A glutamate sat on a helix of the target, a TusA family sulfurtransferase from the Terrabacteria group, placing a negative charge right beside a greasy isoleucine. The binder modelled against this protein was a nanobody of 118 residues.

Target sequence: MDSQSEIQQQQKSDAQIDLRGTPCPINFVKTKLYLEKMMPGEILEVWLDPGEPIEQVPDSLIVEGYQIEEIKDQSEYFVLKVRCPEMVA

Starting nanobody: ELQLVESGGGLVQAGGSLTVSCAASGFFDRYYRIGWSRQAPGKERELVAYILGPGLAMYEDTVKGRFTISRDNAKNTLYLQMNSLKPEDTAMYYCARFRLSNIPNAYWGQGTQVTVSG

Co-folded model of the target and the binder:
Amino acid sequence: MDSQSEIQQQQKSDAQIDLRGTPCPINFVKTKLYLEKMMPGEILEVWLDPGEPIEQVPDSLIVEGYQIEEIKDQSEYFVLKVRCPEMVA
Amino acid sequence: ELQLVESGGGLVQAGGSLTVSCAASGFFDRYYRIGWSRQAPGKERELVAYILGPGLAMYEDTVKGRFTISRDNAKNTLYLQMNSLKPEDTAMYYCARFRLSNIPNAYWGQGTQVTVSG
């Protein structure tokens, strides 16, 4: 009998984009453009460099009305999960 | 002229609760995070909790569900409510203004000591 009690429903991503090496504000623009192609409620996983990318992209998305579900520190980069809202302005 | 003054630390039994406060004065730039870090003896400083945007709270995994960060903008005060405390939570707790990728260069207060006895 398999022990599945430790398996939790992980936040899954509906799409992924690797923006390591992409400077601000281009990384924000690319994230936003990708999100605009997605269905409401879907989650985009974005990989960002440390420094200005992870410092600015989350706040820029929040100002635009996107929701940040998660920021994970992967030591050499960050994983940002962004939810596409029901009504994008 | 940012000033951060922590208070509320002390000795508490495991399983207990404690709230630490940070009185902040000065300017907060929207590009910086404000939150709490901690440093246990002989360990590196680690981020505990912080606020994104107008109020989104983010937590380090080992404190999620036990700690709650909040901010009272009228009083310019940041709080960390710590419940279900464990001996491993023993550390100096610092209020900080920082960038996520550059915590060692954060602007720190002097810290407040939290000691959890088992």
């Amino acid at each position: 009998m398999d022990s599945q009690s430790e398996i939790q429903q992980q936040q899954k991503s509906d799409a992924q984009i690797d923006l390591r090496g992409t400077p601000c504000p281009i990384n924000f623009v690319k994230t936003k453009l990708y999100l605009e192609k997605m269905m409401p409620g879907e989650i985009l996983e974005v990989w960002l460099d440390p420094g200005e990318p992870i410092e600015q992209v989350p706040d820029s998305l929040i100002v635009e009305g996107y929701q940040i579900e998660e920021i994970k520190d992967q030591s050499e980069y960050f994983v940002l999960k962004v939810r596409c809202p029901e009504m994008v302005a | 002229e940012l000033q951060l003054v922590e208070s509320g630390g002390g000795l508490v039994q495991a399983g207990g609760s404690l709230t630490v406060s940070c009185a902040a004065s000065g300017f907060f730039d929207r590009y910086y995070r404000i939150g709490w870090s901690r440093q246990a003896p002989g360990k590196e400083r680690e981020l505990v909790a912080y606020i994104l945007g107008p109020g989104l709270a983010m937590y380090e995994d080992t404190v999620k569900g036990r700690f709650t960060i909040s901010r009272d903008n009228a009083k310019n005060t940041l709080y960390l409510q710590m419940n279900s405390l464990k001996p491993e939570d023993t550390a100096m707790y610092y209020c900080a203004r920082f960038r996520l990728s550059n915590i060692p260069n954060a602007y720190w207060g002097q810290g407040t000591q939290v000691t959890v006895s088992g």

That glutamate was Glu55, with residues numbered sequentially along each chain and not by an antibody scheme. Every structure and outcome here reflects how a prediction model saw the interface, and none was measured in a lab. Each mutant was built on and compared with the reference, meaning the best design so far. The first reference was the starting nanobody, which could not be placed on the target with confidence.

## Mutant 1: Y31G + R33Y + G53S

Y31G + R33Y + G53S came out behind the start in the prediction. The binder's CDR1 loop lost a positive charge and had its aromatic rings rearranged, while CDR2 gained a small hydroxyl. Neither design had a reliable pose, so contacts could not explain the result.

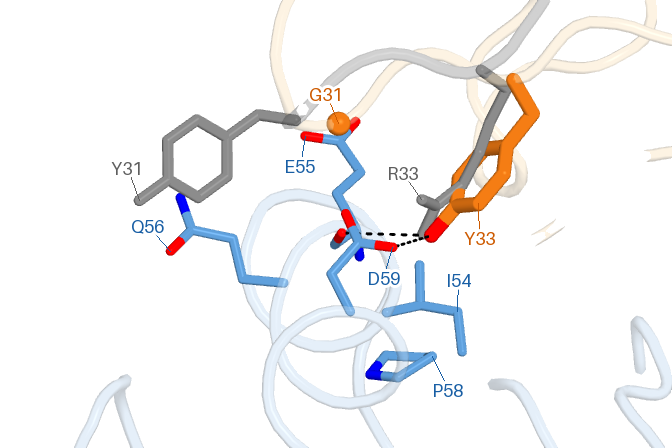
R33Y and Y31G near target Glu55, Gln56 and Asp59, with old side chains in gray, new ones in orange and target residues in blue. Each close-up shows one of several predicted models, with close polar atoms joined by dashes; only those that persist from model to model count as bonds in the text.

## Mutant 2: R33Y + L52Y + R99K

The prediction also put R33Y + L52Y + R99K behind. Tyrosines entered CDR1 and CDR2, and CDR3 traded one positive side chain for another. The nanobody's placement remained uncertain.

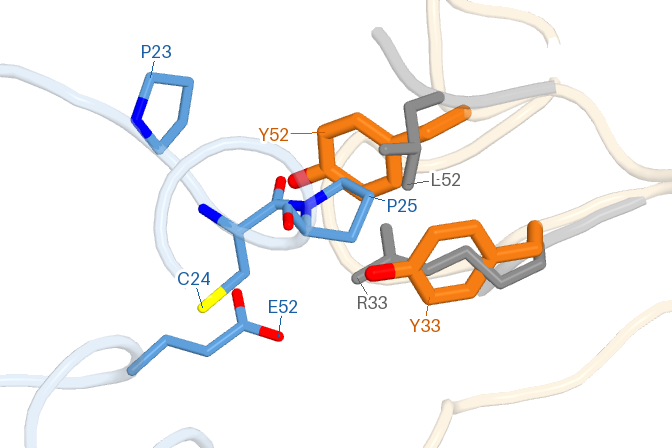
R33Y and L52Y near target Pro23, Cys24, Pro25 and Glu52, with the old binder laid onto the new pose.

## Mutant 3: G53K

On its own, G53K came out behind. It replaced a flexible CDR2 glycine with a long, positively charged lysine, but there were no trustworthy contacts to show why that cost ground in this background.

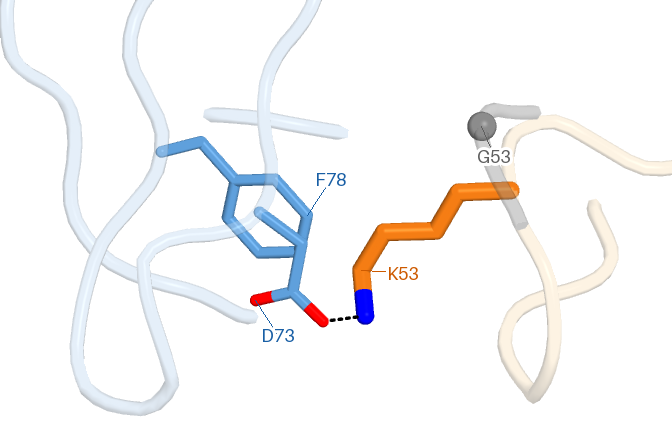
G53K near target Asp73 and Phe78, with the old binder overlaid on the new pose.

## Mutant 4: R99T + L100K + N102H

R99T + L100K + N102H fell behind in the prediction, leaving the start as the reference. The changes moved a positive charge one step along CDR3 and removed a hydrophobic side chain, again without yielding a convincing pose.

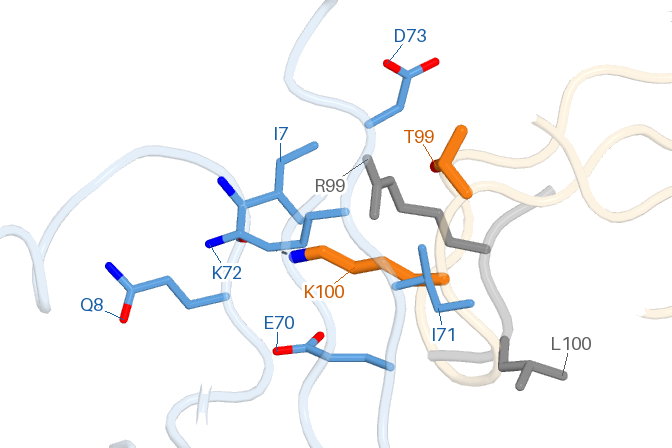
L100K and R99T near target Glu70, Ile71, Lys72 and Asp73, with the old binder superimposed on the new pose.

## Mutant 5: L56V

L56V came out ahead in the prediction and became the reference. The nanobody now had a credible pose, with its Val56 in CDR2 resting against Ile62 on the target helix. Valine is shorter than leucine and branches closer to the backbone, which may have let the loop settle against this hydrophobic surface.

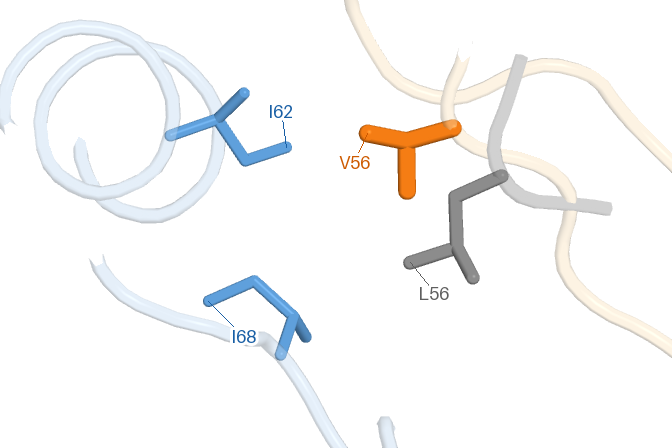
L56V beside target Ile62 and Ile68.

## Mutant 6: L52I + M58H + L100A

L52I + M58H + L100A landed far behind the new reference. Before the changes, binder Leu52 had nestled among target Pro58, Ile62 and Ile68, binder Met58 had lain against Glu70, and the backbone of binder Leu100 had hydrogen-bonded to Glu55. Afterwards no dependable pose remained. Reshaping or removing so much hydrophobic surface probably spoiled the fit, though no single change could be blamed.

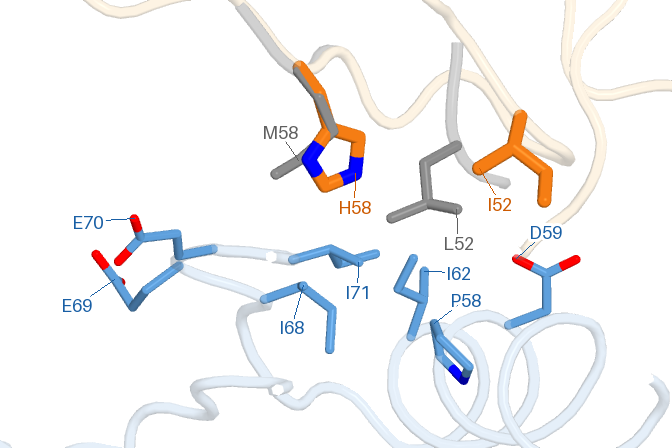
L52I and M58H laid onto the earlier pose, near target Pro58, Ile62, Ile68 and Glu70.

## Mutant 7: Y31G + R33Y + L100I

The prediction placed Y31G + R33Y + L100I far behind. In the reference, binder Tyr31 touched target Glu55 and Gln56, while binder Arg33 formed a salt bridge with Asp59 and a hydrogen bond to the backbone of Glu55. Tyrosine cannot supply arginine's positive charge, a plausible reason why the pose became uncertain, although the other changes could have contributed.

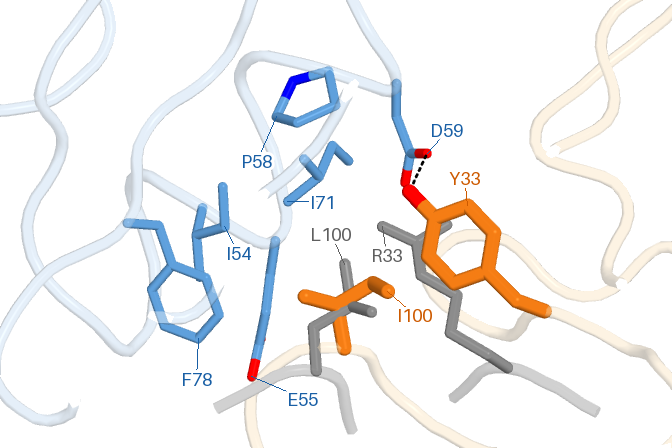
L100I and R33Y among target Ile54, Glu55, Asp59, Ile71 and Phe78.

## Mutant 8: R33K + P54Y + S101W

R33K + P54Y + S101W also came out far behind, with no clear placement. Binder Ser101 had been tucked against target Pro50 and Phe78, hydrogen-bonding to Glu55 and the backbone of Gly51, and tryptophan was probably too large for that space. Lysine kept the charge at binder position 33 but lacked arginine's forked hydrogen-bonding tip. Binder Pro54 had only grazed target Ile62.

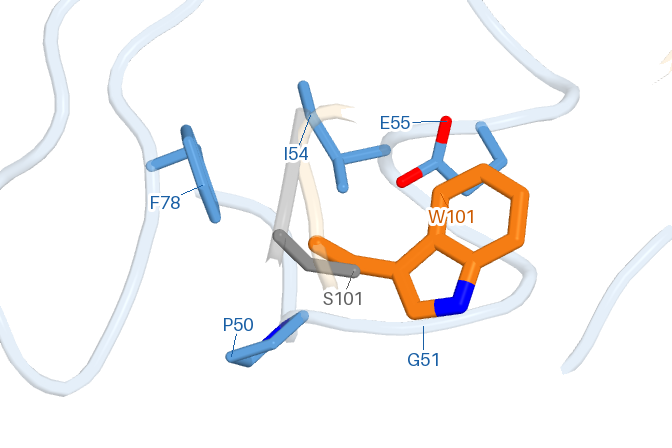
S101W overlaid on the earlier pose, beside target Pro50, Gly51, Glu55 and Phe78.

## Mutant 9: R33N + L100F + S101L

With R33N + L100F + S101L, the design dropped far behind in the prediction. Each replaced binder residue had hydrogen-bonded to target Glu55 through its side chain or backbone, and the mutant had no firm pose. Neutral asparagine could not replace the salt bridge to target Asp59, and the bulkier CDR3 side chains may have crowded the helix.

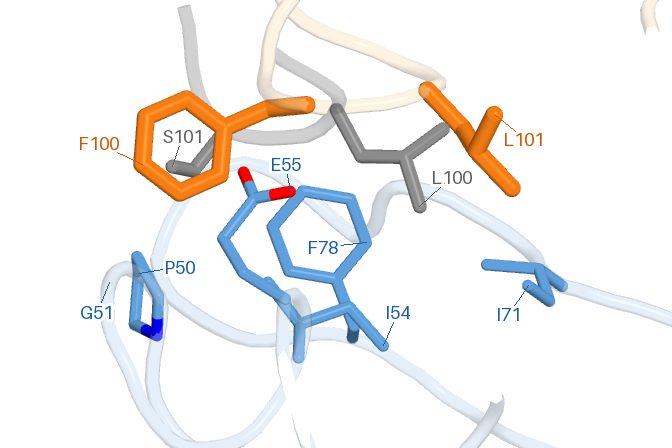
L100F and S101L set on the earlier pose, near target Pro50, Ile54, Glu55, Ile71 and Phe78.

## Mutant 10: Y31L + L52W + R99N

Y31L + L52W + R99N finished far behind the reference. Binder Tyr31 and Arg99 had both leaned on target Glu55, and the mutant could no longer be positioned reliably. Tryptophan may have overfilled the space that binder Leu52 occupied beside target Ile62 and Ile68, while asparagine removed a positive charge near an acidic surface.

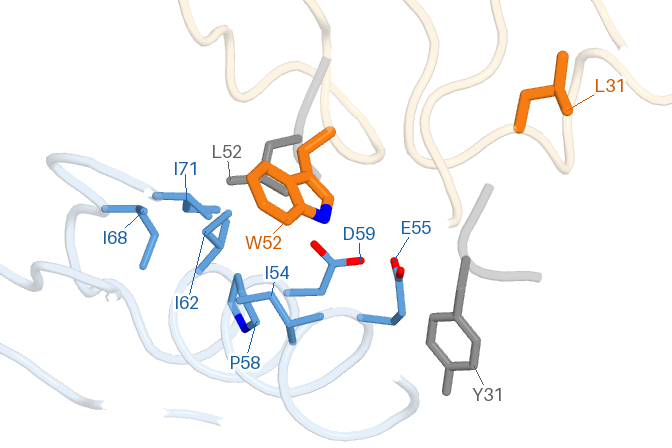
L52W and Y31L laid onto the earlier pose, near target Glu55, Pro58, Ile62 and Ile68.

## Mutant 11: Y50R

Y50R alone sent the design far behind in the prediction. Binder Tyr50 had only brushed target Ile71, so its direct contact did little to explain why confidence in the pose vanished. Perhaps the ring supported the neighbouring loops, or a charge was unwelcome so near an isoleucine.

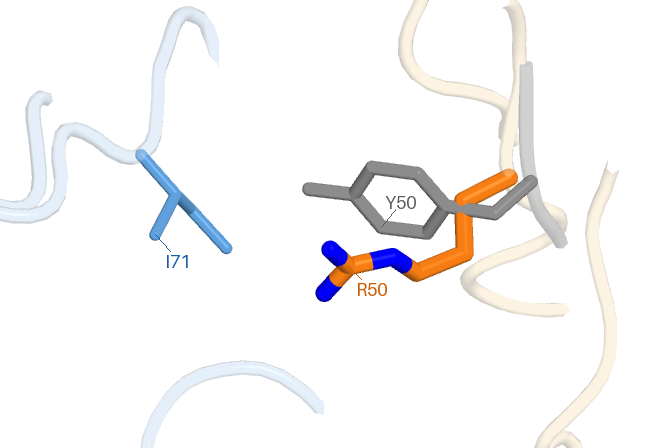
Y50R superimposed on the earlier pose, next to target Ile71.

## Mutant 12: R33L + V56M + S101E

R33L + V56M + S101E came out far behind and lacked a settled pose. It removed the arginine paired with target Asp59, lengthened the side chain facing Ile62, and put a negative charge where binder Ser101 had bonded to Glu55. Lost attraction and added repulsion were likely contributors.

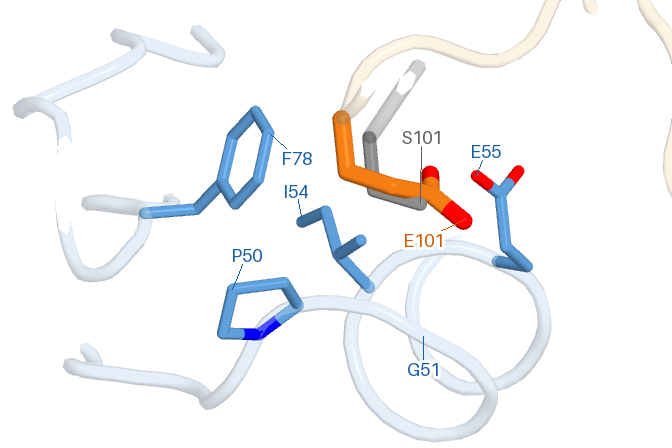
S101E placed on the earlier pose, near target Pro50, Gly51, Glu55 and Phe78.

## Mutant 13: Y31D + R99E + S101K

The prediction left Y31D + R99E + S101K far behind as well. The original binder residues had all touched target Glu55, whereas the mutant's placement was unresolved. Acids at positions 31 and 99 would be expected to repel that glutamate, and lysine, despite its complementary charge, may have been too long for the serine's niche.

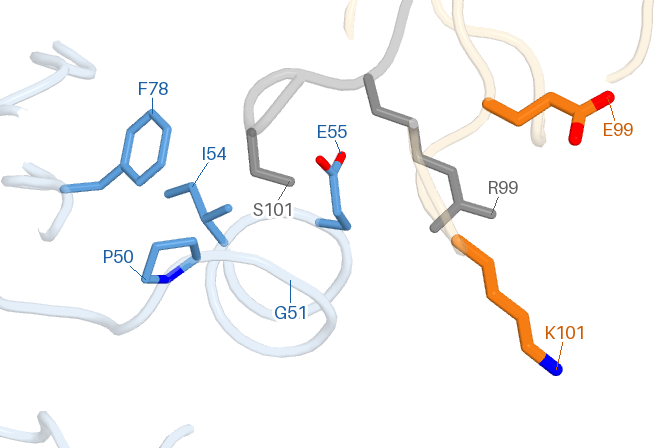
S101K and R99E overlaid on the earlier pose, near target Pro50, Ile54, Glu55 and Phe78.

## Mutant 14: P54K

P54K moved ahead in the prediction and joined L56V in the reference. Where proline had only skimmed target Ile62, binder Lys54 lay against it. Lysine's long hydrocarbon stem can cover a hydrophobic neighbour, and removing proline may also have relaxed CDR2. The new residue formed no salt bridge with the target, so reach or loop shape seemed a likelier explanation than charge.

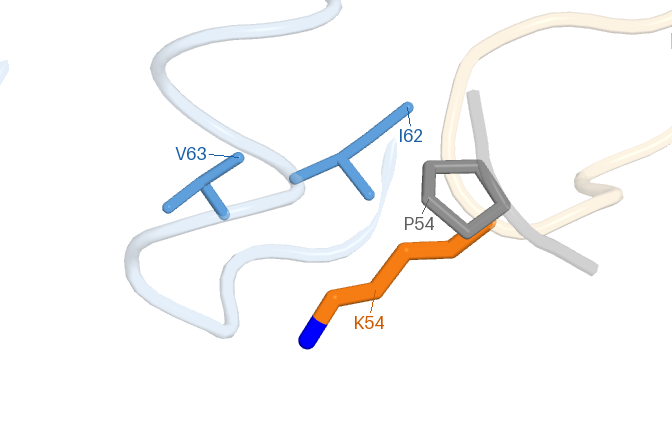
P54K beside target Ile62 and Val63.

## Mutant 15: Y31G + M58L + L100I

Y31G + M58L + L100I came out ahead, and all three changes were carried forward. Binder Leu58 kept methionine's contact with target Ile68 but exchanged Glu70 for Ile71, a more natural partner for a hydrophobic side chain. Binder Ile100 retained the contact with Ile54 and the backbone hydrogen bond to Glu55, and also pressed against Glu55, Ile71 and Phe78. By this stage binder Tyr31 had no persistent contact to lose, and glycine made none.

Better hydrophobic packing was a plausible cause. Since Y31G and L100I had also appeared in mutant 7, the result pointed to R33Y as the likely problem there, though the backgrounds differed.

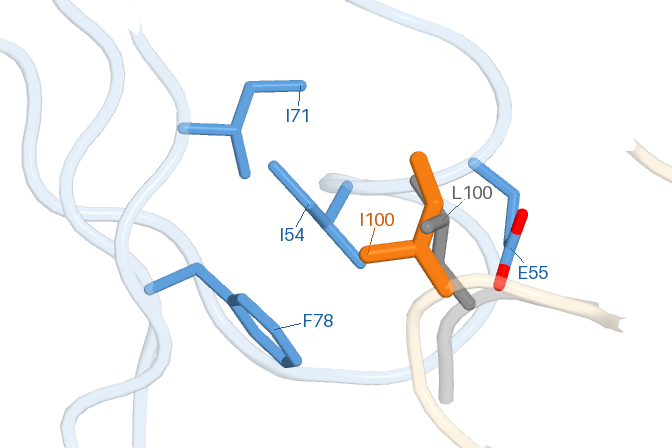
L100I among target Ile54, Glu55, Ile71 and Phe78.

## Mutant 16: G53K + K54L + I100L

The prediction put G53K + K54L + I100L ahead, making it the next reference. Binder Lys53 preserved glycine's backbone hydrogen bond to target Asp59 and added packing against Asp59 and Val63. Binder Leu54 took over the contact with Ile62, while the restored Leu100 gave up isoleucine's extra packing.

Gains in CDR2 may have outweighed that loss, but the changes were not separated. G53K alone had come out behind in mutant 3, suggesting that its effect depended on the residues around it.

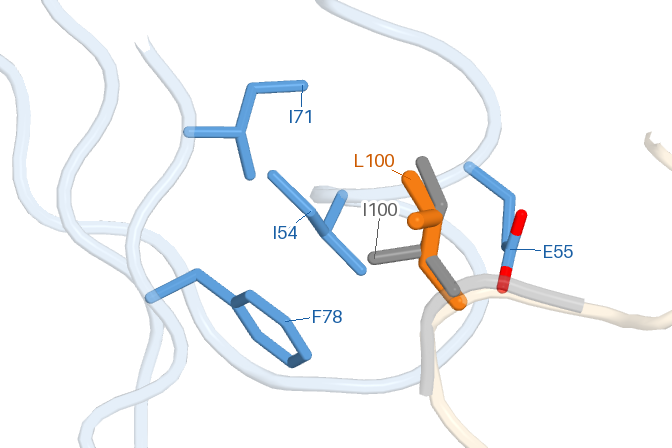
I100L beside target Ile54, Glu55, Ile71 and Phe78.

## Mutant 17: K53S + L58M + I103P

K53S + L58M + I103P came out behind in the prediction and was not kept. Binder Ser53 added a side-chain hydrogen bond to target Asp59 but no longer reached Val63. Binder Met58 touched Glu70 as well as Ile68 and Ile71, while the unchanged Leu52 lost its contact with Ile68. Neither residue at binder position 103 engaged the target steadily. The lost hydrophobic contacts may have mattered more than the new hydrogen bond, or proline may have strained CDR3.

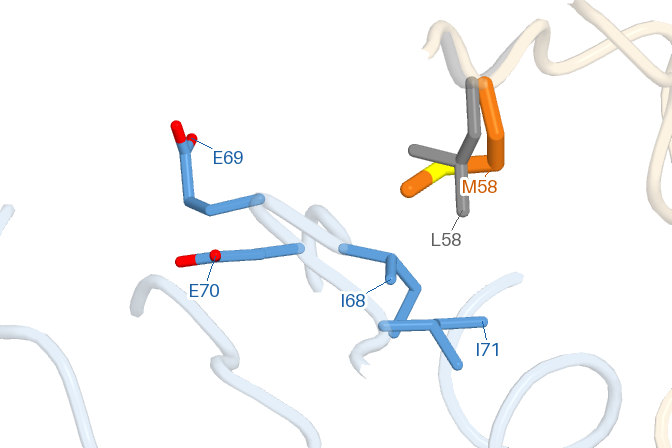
L58M along target Ile68, Glu69, Glu70 and Ile71.

## What the predictions favored

The best design overall was mutant 16, which differed from the start by Y31G + G53K + P54L + L56V + M58L. It came out far ahead of the start, with moderate confidence in its predicted interface.

Its sequence: ELQLVESGGGLVQAGGSLTVSCAASGFFDRGYRIGWSRQAPGKERELVAYILKLGVALYEDTVKGRFTISRDNAKNTLYLQMNSLKPEDTAMYYCARFRLSNIPNAYWGQGTQVTVSG

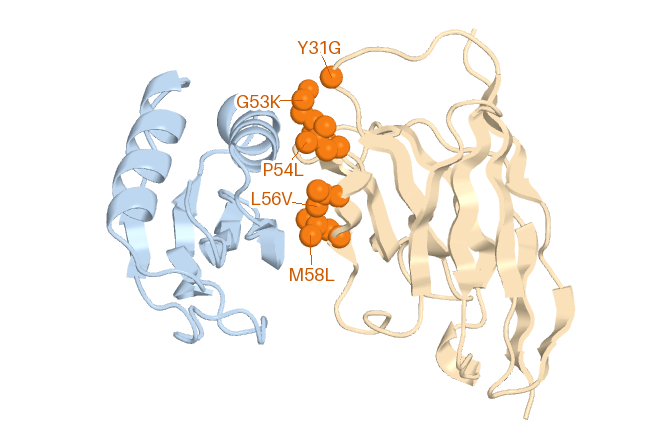
The whole final complex, with the target in pale blue, the binder in pale orange and side chains that differ from the start as orange spheres.

Around the target's acidic Glu55 and Asp59, the predictions favored arginines and a closely fitted CDR3. Binder Arg33 formed salt bridges with both acids, Arg99 lay against Glu55, and the backbone at positions 100 and 101 hydrogen-bonded to that same glutamate. Leucine or isoleucine suited binder position 100, against target Ile54, while position 101 kept a small serine beside target Pro50 and Gly51.

Across the hydrophobic surface, they favored aliphatic side chains in CDR2. Binder Leu52, Leu54 and the compact Val56 gathered around target Ile62, Leu58 covered Ile68 and Ile71, and Lys53 stretched across Asp59 to Val63. In the framework, binder Asp61 paired with target Lys72 but sat near the like-charged Glu70, a trade-off no mutant tested.

The predictions disfavored arginine in place of binder Tyr50, along with every mutant that replaced Arg33, Leu52, Arg99 or Ser101. Those four were only ever changed in combination, so their individual importance remained an inference. The pattern argued for keeping them, and for avoiding extra bulk at binder position 101 or new acids facing target Glu55.